The binder, an antibody Fv, covered a short asparagine-bearing loop and the neighbouring helices of a bacterial BFD-like [2Fe-2S]-binding domain-containing protein. Its heavy chain lay over the loop and a leucine-rich helix face, while its light chain met an acidic flank. The structures and binding outcomes described here were computed, not measured.

Target sequence: MLVCDCNDVMYDVIKEAVKKHGNNQEAIMEETEAGTVCECCLEVECDKVDLPLPLAIEKALEELAKT

Starting design: VH: EVQLVESGGGLVQPGGSLRLSCAASGFTFSIADMHWVRQAPGKGLEWVASIWTYTGNTYYADSVKGRFTISADTSKNTAYLQMNSLRAEDTAVYYCARYGYDGGSYYYDTLAYWGQGTLVTVSS VL: DIQMTQSPSSLSASVGDRVTITCRASQSKYGFVAWYQQKPGKAPKLLIYSASKRPSGVPSRFSGSRSGTDFTLTISSLQPEDFATYYCQQSDLNIWTFGQGTKVEIK

Modelled complex:
Amino acid sequence: MLVCDCNDVMYDVIKEAVKKHGNNQEAIMEETEAGTVCECCLEVECDKVDLPLPLAIEKALEELAKT
Amino acid sequence: EVQLVESGGGLVQPGGSLRLSCAASGFTFSIADMHWVRQAPGKGLEWVASIWTYTGNTYYADSVKGRFTISADTSKNTAYLQMNSLRAEDTAVYYCARYGYDGGSYYYDTLAYWGQGTLVTVSS
Amino acid sequence: DIQMTQSPSSLSASVGDRVTITCRASQSKYGFVAWYQQKPGKAPKLLIYSASKRPSGVPSRFSGSRSGTDFTLTISSLQPEDFATYYCQQSDLNIWTFGQGTKVEIK
Repeated sequence: MLVCDCNDVMYDVIKEAVKKHGNNQEAIMEETEAGTVCECCLEVECDKVDLPLPLAIEKALEELAKT
Repeated sequence: EVQLVESGGGLVQPGGSLRLSCAASGFTFSIADMHWVRQAPGKGLEWVASIWTYTGNTYYADSVKGRFTISADTSKNTAYLQMNSLRAEDTAVYYCARYGYDGGSYYYDTLAYWGQGTLVTVSS
Repeated sequence: DIQMTQSPSSLSASVGDRVTITCRASQSKYGFVAWYQQKPGKAPKLLIYSASKRPSGVPSRFSGSRSGTDFTLTISSLQPEDFATYYCQQSDLNIWTFGQGTKVEIK
């Protein structure tokens, strides 16, 4: 599930970063490089990826809540 | 709805200790970014500390590092601020705050949810 | 750490006035600047996140903008309930910094 097209960042990478950094979007971007080159995936309306970064963070948090 | 209720404020002498509590409800506390922010009388907001409850990772402002300890007890849905070696400049209202996510709204890199505050007075 | 320098420290205005408050960040890689409103005896309330986005329930007269490291909060037509102190804020990874505040008073 693609989160960032420019840096080819997948959802599983985002989920591991959320475990470490929590909701901290800036820290997640710094670790994963998601959204650091092109900014489309920073917007929930982005159509270039499967799951824009804000929604990927929400999904990861929901999955952590279930475990 | 998110609710945060601080307690434990009061009058304490310089060099003393005090523990603040933040009772939380309306969200999953085991995956919460919890913060303390203080405001001295007539002054601005100052961030103090944070904890990511999932790992227990903590972060501190330089002004309190080594004297204050933030912690969380997920079984009680409560965050704590242990304040040691208190000084007159630590006199403030202490707010508990939560990162801008509640399972329905995500206002990233913000503190969108705040308690009412508890007053700490450090005076002889 | 990021420094947030807010100006003016206070201003006086009338109902209906357009009010502009500025915040200069020492650095801002992504522009994740928030604005808060605080009334006496109350906790701060989030007004703007990510420089220009409004949370649900915040009136449209509040807007934010970014030019480089300069951030602006604008109230297009000041209302009686808008007399308060306003703060900007940014995080640098895990360290959070507020501006010193701008008090908006009745003229």

Numbering runs sequentially along each chain, without an antibody scheme. Each mutant was built on and compared with the incumbent, the best design so far.

## Heavy-chain Tyr101Arg and light-chain Tyr30Gly

Heavy-chain Tyr101Arg with light-chain Tyr30Gly seemed strongly unfavorable to predicted binding. The heavy-chain tyrosine had rested against target Glu58 and Leu61. The light-chain tyrosine had covered target Glu26, Met29 and Thr36 and hydrogen-bonded to Glu30. No reliable pose emerged, and losing either ring could have been responsible.

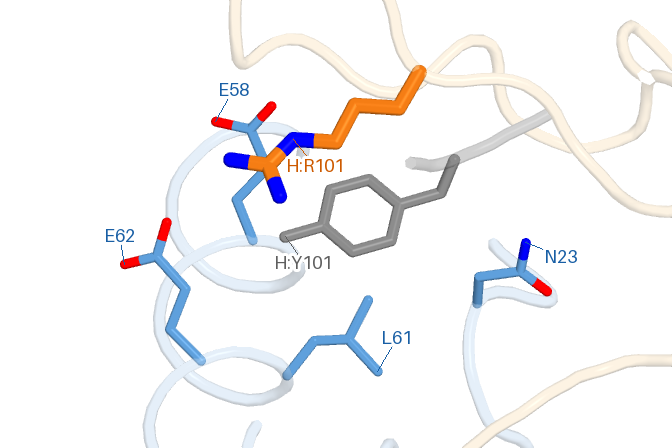
Heavy-chain Tyr101Arg, old side chain gray and new orange, with target Glu58, Leu61 and Glu62 in blue. These views use one predicted model apiece and draw its polar contacts as dashes; the text follows the consensus of the predictions, so the two can differ.

## Light-chain Phe32Leu and Leu93Tyr

Light-chain Phe32Leu and Leu93Tyr together greatly destabilized the modelled complex. The phenylalanine had contacted target Glu26 and Met29, while the leucine had touched target Glu30 and bonded through its backbone to Asn24 and Glu26. Shrinking one side chain and enlarging the other may have spoiled the fit, but the mutant's placement was uncertain.

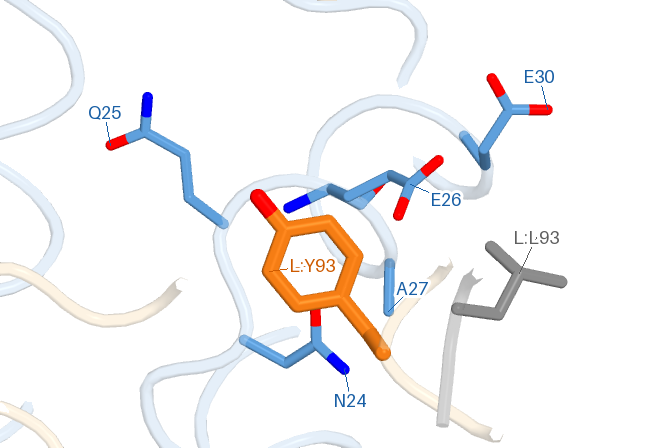
Light-chain Leu93Tyr, overlaid on the earlier pose, near target Asn24, Glu26 and Glu30.

## Heavy-chain Asp33Trp

Heavy-chain Asp33Trp was introduced, and predicted binding declined sharply. The aspartate had hydrogen-bonded to the backbone of target Asn23, whereas tryptophan lay against target His21 and bonded to its backbone. Heavy-chain Trp52 and Tyr99 both lost contacts with this region, suggesting that the bulky indole disturbed its neighbours in this design.

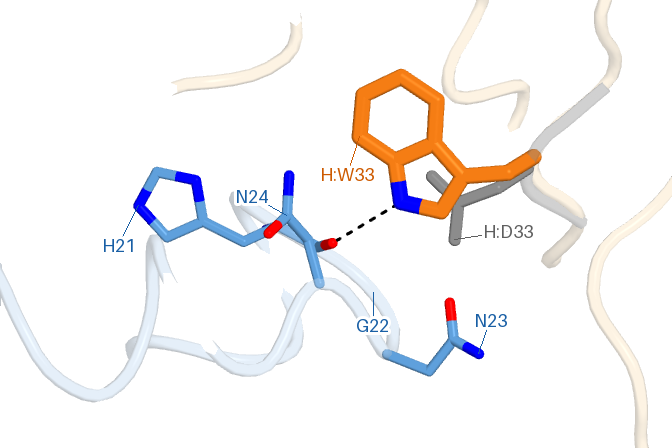
Heavy-chain Asp33Trp beside target His21, Gly22, Asn23 and Asn24.

## Light-chain Ser91His

Light-chain Ser91His appeared inconsequential for predicted binding and was not kept. Serine had only grazed target Glu26, and histidine merely brushed Asn24 and Glu26. Nearby contacts shifted, but neither side chain seemed to contribute much.

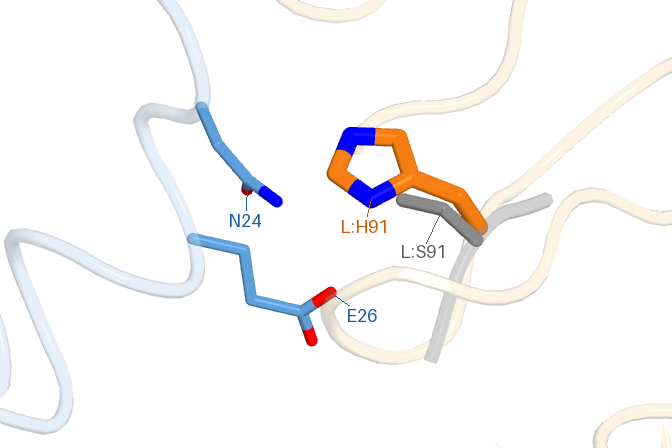
Light-chain Ser91His near target Asn24 and Glu26.

## Heavy-chain Tyr54Val

Heavy-chain Tyr54Val severely destabilized the computed complex. The CDR-H2 tyrosine had lain against target Lys19 and Leu64, spanning separate helices. Valine was probably too short to do likewise, although there was no dependable pose to confirm this.

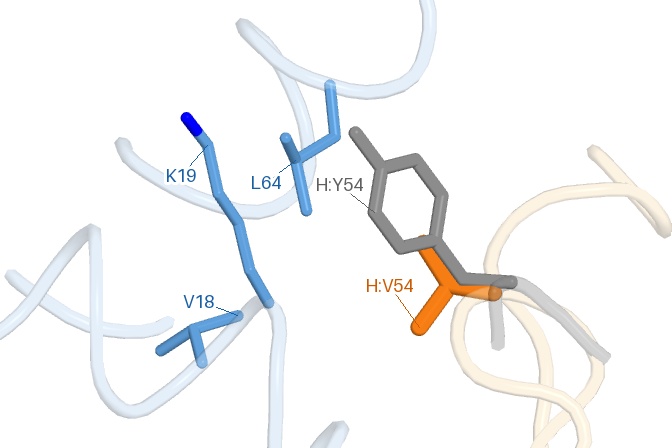
Heavy-chain Tyr54Val, overlaid on the earlier pose, with target Val18, Lys19 and Leu64.

## Heavy-chain Ile31Phe

The substitution heavy-chain Ile31Phe brought a steep fall in predicted binding. Isoleucine had fitted against a nonpolar patch formed by target Leu61, Leu64 and Ala65. The mutant could not be placed with confidence. Since phenylalanine is also hydrophobic, size or shape was the likelier problem.

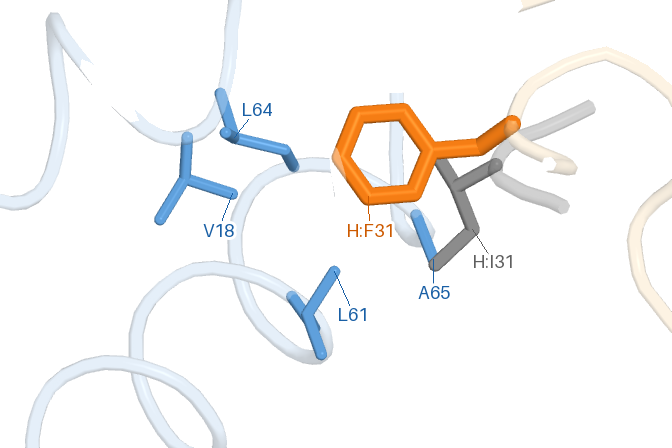
Heavy-chain Ile31Phe with target Leu61, Leu64 and Ala65.

## Heavy-chain Tyr99Phe and Tyr108Phe

Heavy-chain Tyr99Phe with Tyr108Phe seemed neutral for predicted binding, and the incumbent stayed. Without its hydroxyl, position 99 lost hydrogen bonds to the backbone of target Asn23 and Gln25. The ring at 108 extended its packing from target Gln25 to Asn23, Pro54 and Ile57, while heavy-chain Tyr101 left target Glu58 and Leu61. Gains and losses may have cancelled.

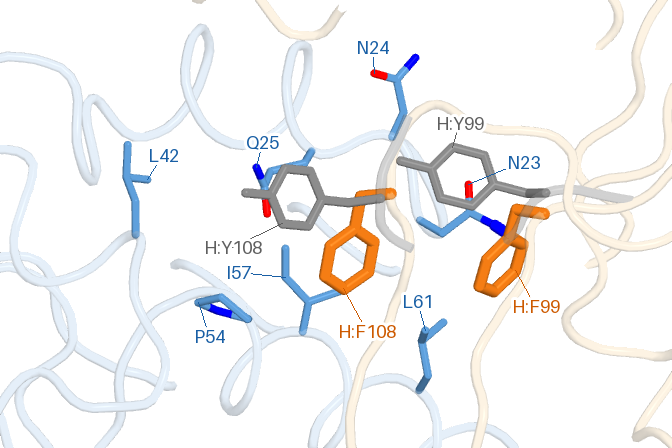
Heavy-chain Tyr99Phe and Tyr108Phe among target Asn23, Gln25, Pro54 and Ile57.

## Light-chain Lys53Trp

Light-chain Lys53Trp left the modelled complex far less stable. Lysine had formed a salt bridge with target Glu43, which a neutral indole cannot replace. Lost charge or added bulk could explain the result, and no trustworthy pose was available to distinguish them.

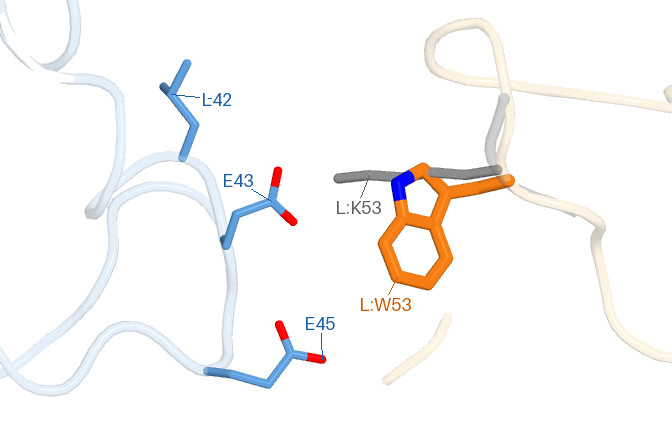
Light-chain Lys53Trp, overlaid on the earlier pose, near target Leu42, Glu43 and Glu45.

## Light-chain Lys29Pro and Phe32Trp

Light-chain Lys29Pro and Phe32Trp were made together, and predicted binding dropped heavily. The lysine had paired with target Glu30, and the phenylalanine had leaned on target Glu26 and Met29. Proline removed the charge and may have distorted CDR-L1, while tryptophan may have crowded the helix. The pose was unresolved, and neither substitution could be blamed alone.

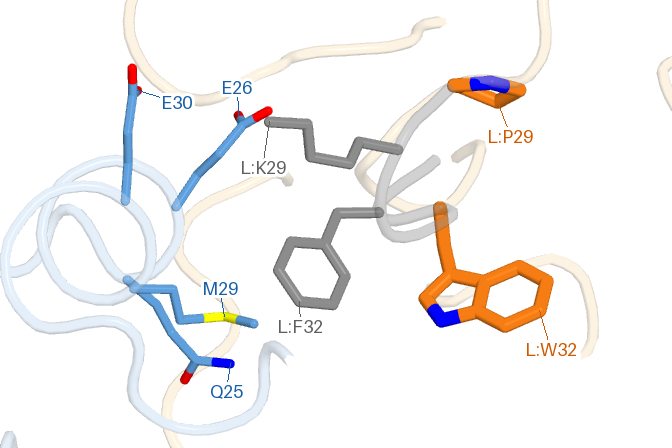
Light-chain Lys29Pro and Phe32Trp with target Glu26, Met29 and Glu30.

## Heavy-chain Tyr108Phe and light-chain Asn94His

Heavy-chain Tyr108Phe with light-chain Asn94His appeared favorable to predicted binding, and both entered the incumbent. Phenylalanine retained the contact with target Gln25 and added the nonpolar Pro54 and Ile57. Histidine preserved asparagine's hydrogen bond to target Asn24, bonded to His21 as well, and nestled against both and Ala27. The earlier neutral pair containing Tyr108Phe hinted that histidine mattered, but neither substitution was tested alone.

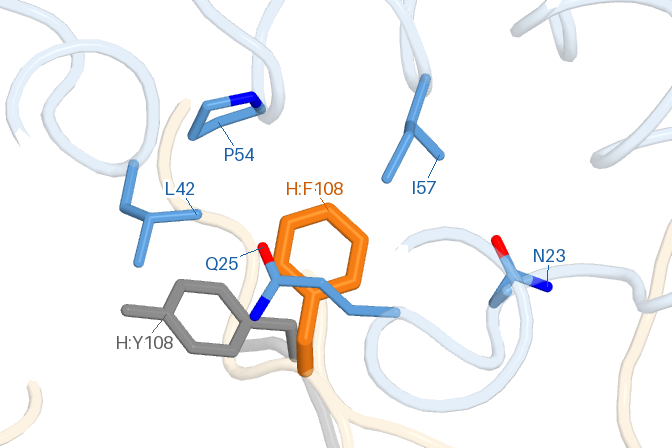
Heavy-chain Tyr108Phe with target Gln25, Pro54 and Ile57.

## Heavy-chain Asp33Trp revisited

In the new incumbent, heavy-chain Asp33Trp left the computed stability about unchanged and was not adopted. It again exchanged contacts with target Asn23 for His21. This time heavy-chain Tyr99 lost no contacts, which may explain why a previously costly substitution was tolerated.

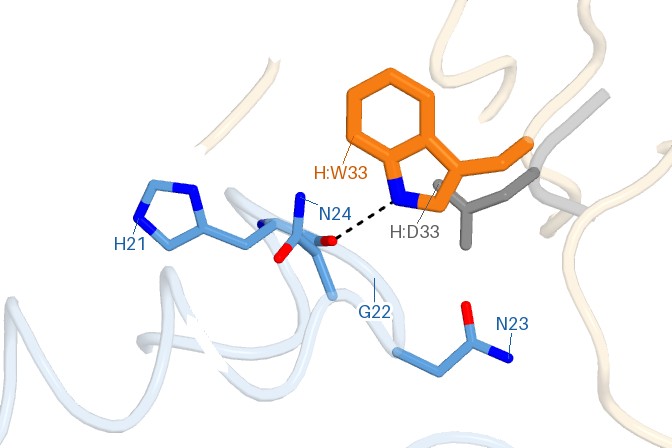
Heavy-chain Asp33Trp with target residues His21 through Asn24.

## Heavy-chain Asn57Ser

Heavy-chain Asn57Ser was introduced with no appreciable change in predicted binding, so asparagine remained. Its hydrogen bond to the backbone of target Lys20 disappeared in the mutant, and serine found no lasting partner. That bond apparently contributed little.

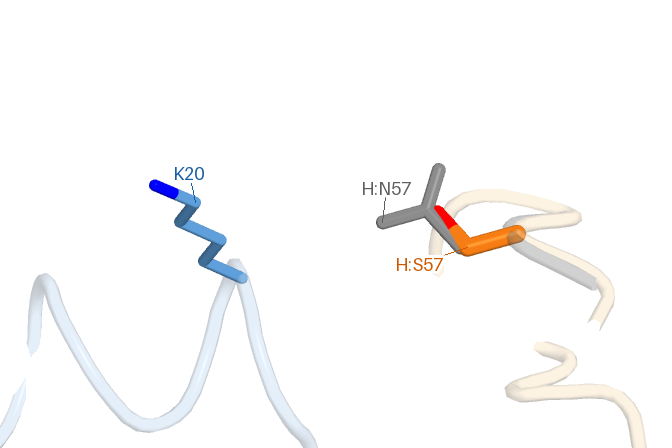
Heavy-chain Asn57Ser near target Lys20.

## Heavy-chain Asp33Glu

Heavy-chain Asp33Glu seemed immaterial to predicted binding and was set aside. Aspartate had hydrogen-bonded to target Asn23, whereas the longer glutamate only skimmed His21, Asn23 and Asn24. As with tryptophan, aspartate's bonds looked dispensable in this incumbent.

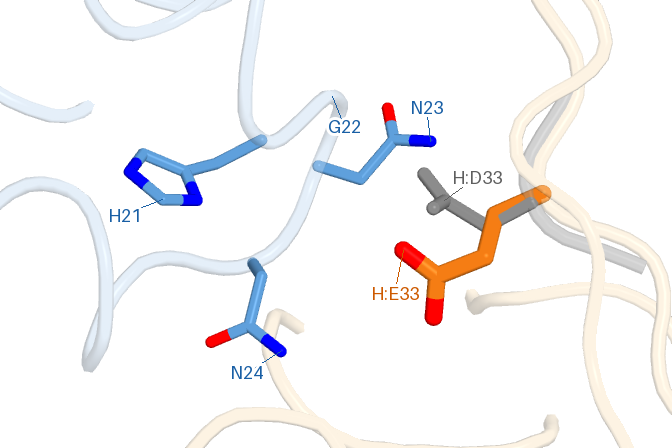
Heavy-chain Asp33Glu beside target His21, Asn23 and Asn24.

## Heavy-chain Tyr106Thr

Heavy-chain Tyr106Thr left the modelled complex about as stable as before and was not retained. Tyrosine had lain across target Glu58 and Leu61. Threonine gave up the leucine but hydrogen-bonded to the glutamate through both side chain and backbone, perhaps compensating for the missing ring.

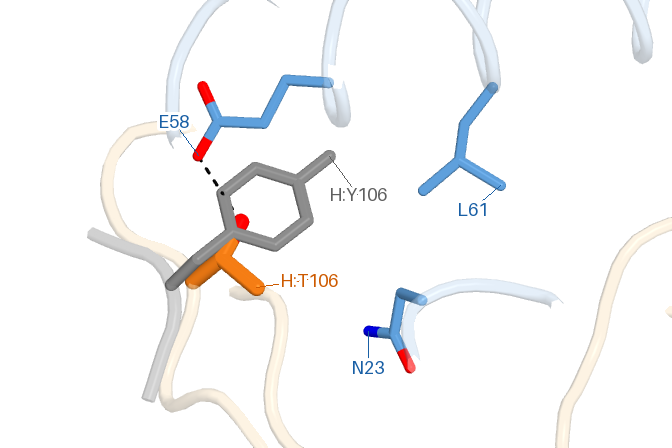
Heavy-chain Tyr106Thr with target Glu58 and Leu61.

## Heavy-chain Asp109Asn

Heavy-chain Asp109Asn was made, predicted binding improved, and the mutant became the incumbent. Asparagine kept aspartate's bonds to the backbone of target Gln25 and Glu26 and added packing and a hydrogen bond with Asn24, which lost its bond to light-chain His94. An amide can donate as well as accept hydrogen bonds, and removing a negative charge near target Glu26 may also have helped.

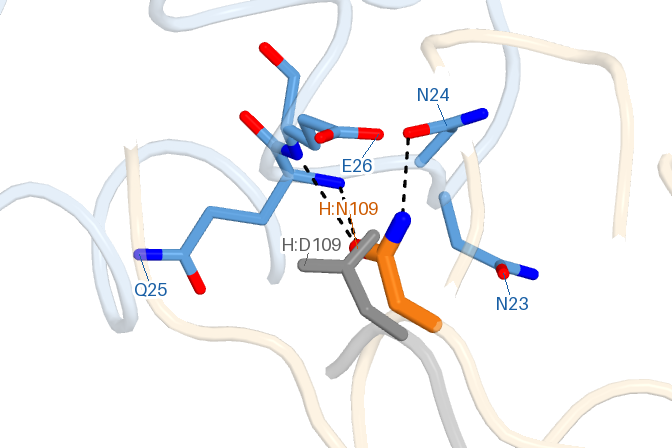
Heavy-chain Asp109Asn with target Asn24, Gln25 and Glu26.

## Heavy-chain Tyr99Asp

Heavy-chain Tyr99Asp appeared favorable to predicted binding and was carried forward. By now the tyrosine only rested against target Asn23, whereas aspartate also hydrogen-bonded to it. Among other shifts, heavy-chain Tyr101 gained a bond to target Glu58, and heavy-chain Ile31 regained target Leu61. A small acceptor may have let the interface settle while offering a bond that phenylalanine could not.

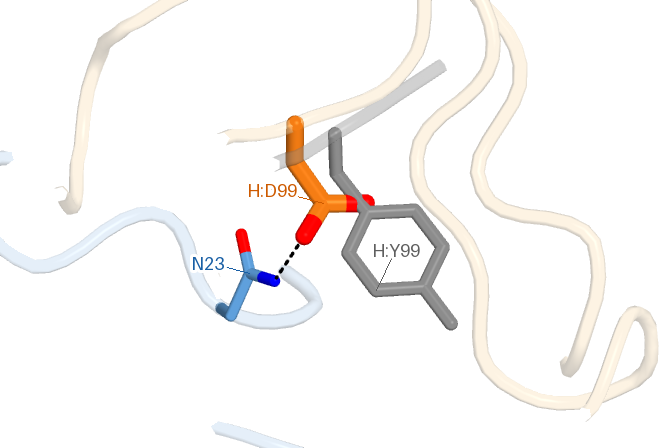
Heavy-chain Tyr99Asp beside target Asn23.

## The resulting design

The best design combined heavy-chain Tyr99Asp, Tyr108Phe and Asp109Asn with light-chain Asn94His. It was predicted to bind far better than the starting design, with a confidently modelled interface.

Final sequence: VH: EVQLVESGGGLVQPGGSLRLSCAASGFTFSIADMHWVRQAPGKGLEWVASIWTYTGNTYYADSVKGRFTISADTSKNTAYLQMNSLRAEDTAVYYCARDGYDGGSYYFNTLAYWGQGTLVTVSS VL: DIQMTQSPSSLSASVGDRVTITCRASQSKYGFVAWYQQKPGKAPKLLIYSASKRPSGVPSRFSGSRSGTDFTLTISSLQPEDFATYYCQQSDLHIWTFGQGTKVEIK

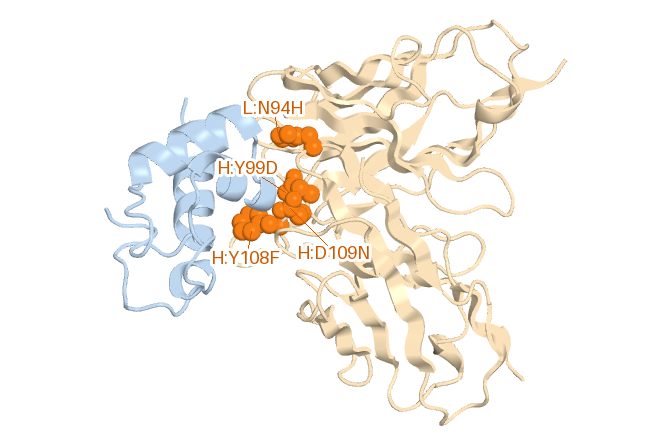
The final complex, target pale blue and binder pale orange, with side chains that differ from the start as orange spheres.

## What the predictions favored

Around target Asn23 through Glu26, the predictions favored compact hydrogen-bonding side chains: aspartate at heavy-chain 99 and a neutral amide at 109. They also favored, as a pair, heavy-chain Phe108 against target Pro54 and Ile57 and light-chain His94 against target His21.

Further out, they favored keeping aliphatic heavy-chain Ile31 and aromatic Tyr54 on the leucine-rich face, and positive light-chain Lys53 opposite target Glu43. Light-chain Lys29, Tyr30, Phe32 and Leu93 and heavy-chain Tyr101 also seemed worth preserving for their charge or packing, though that evidence came only from paired substitutions. Heavy-chain 57 and 106 and light-chain 91 tolerated the replacements tried.

The predictions argued against enlarging heavy-chain 31, shortening heavy-chain 54, or giving up the light-chain salt bridges. Bulk at heavy-chain 33 was at best neutral, and its cost depended on the surrounding design.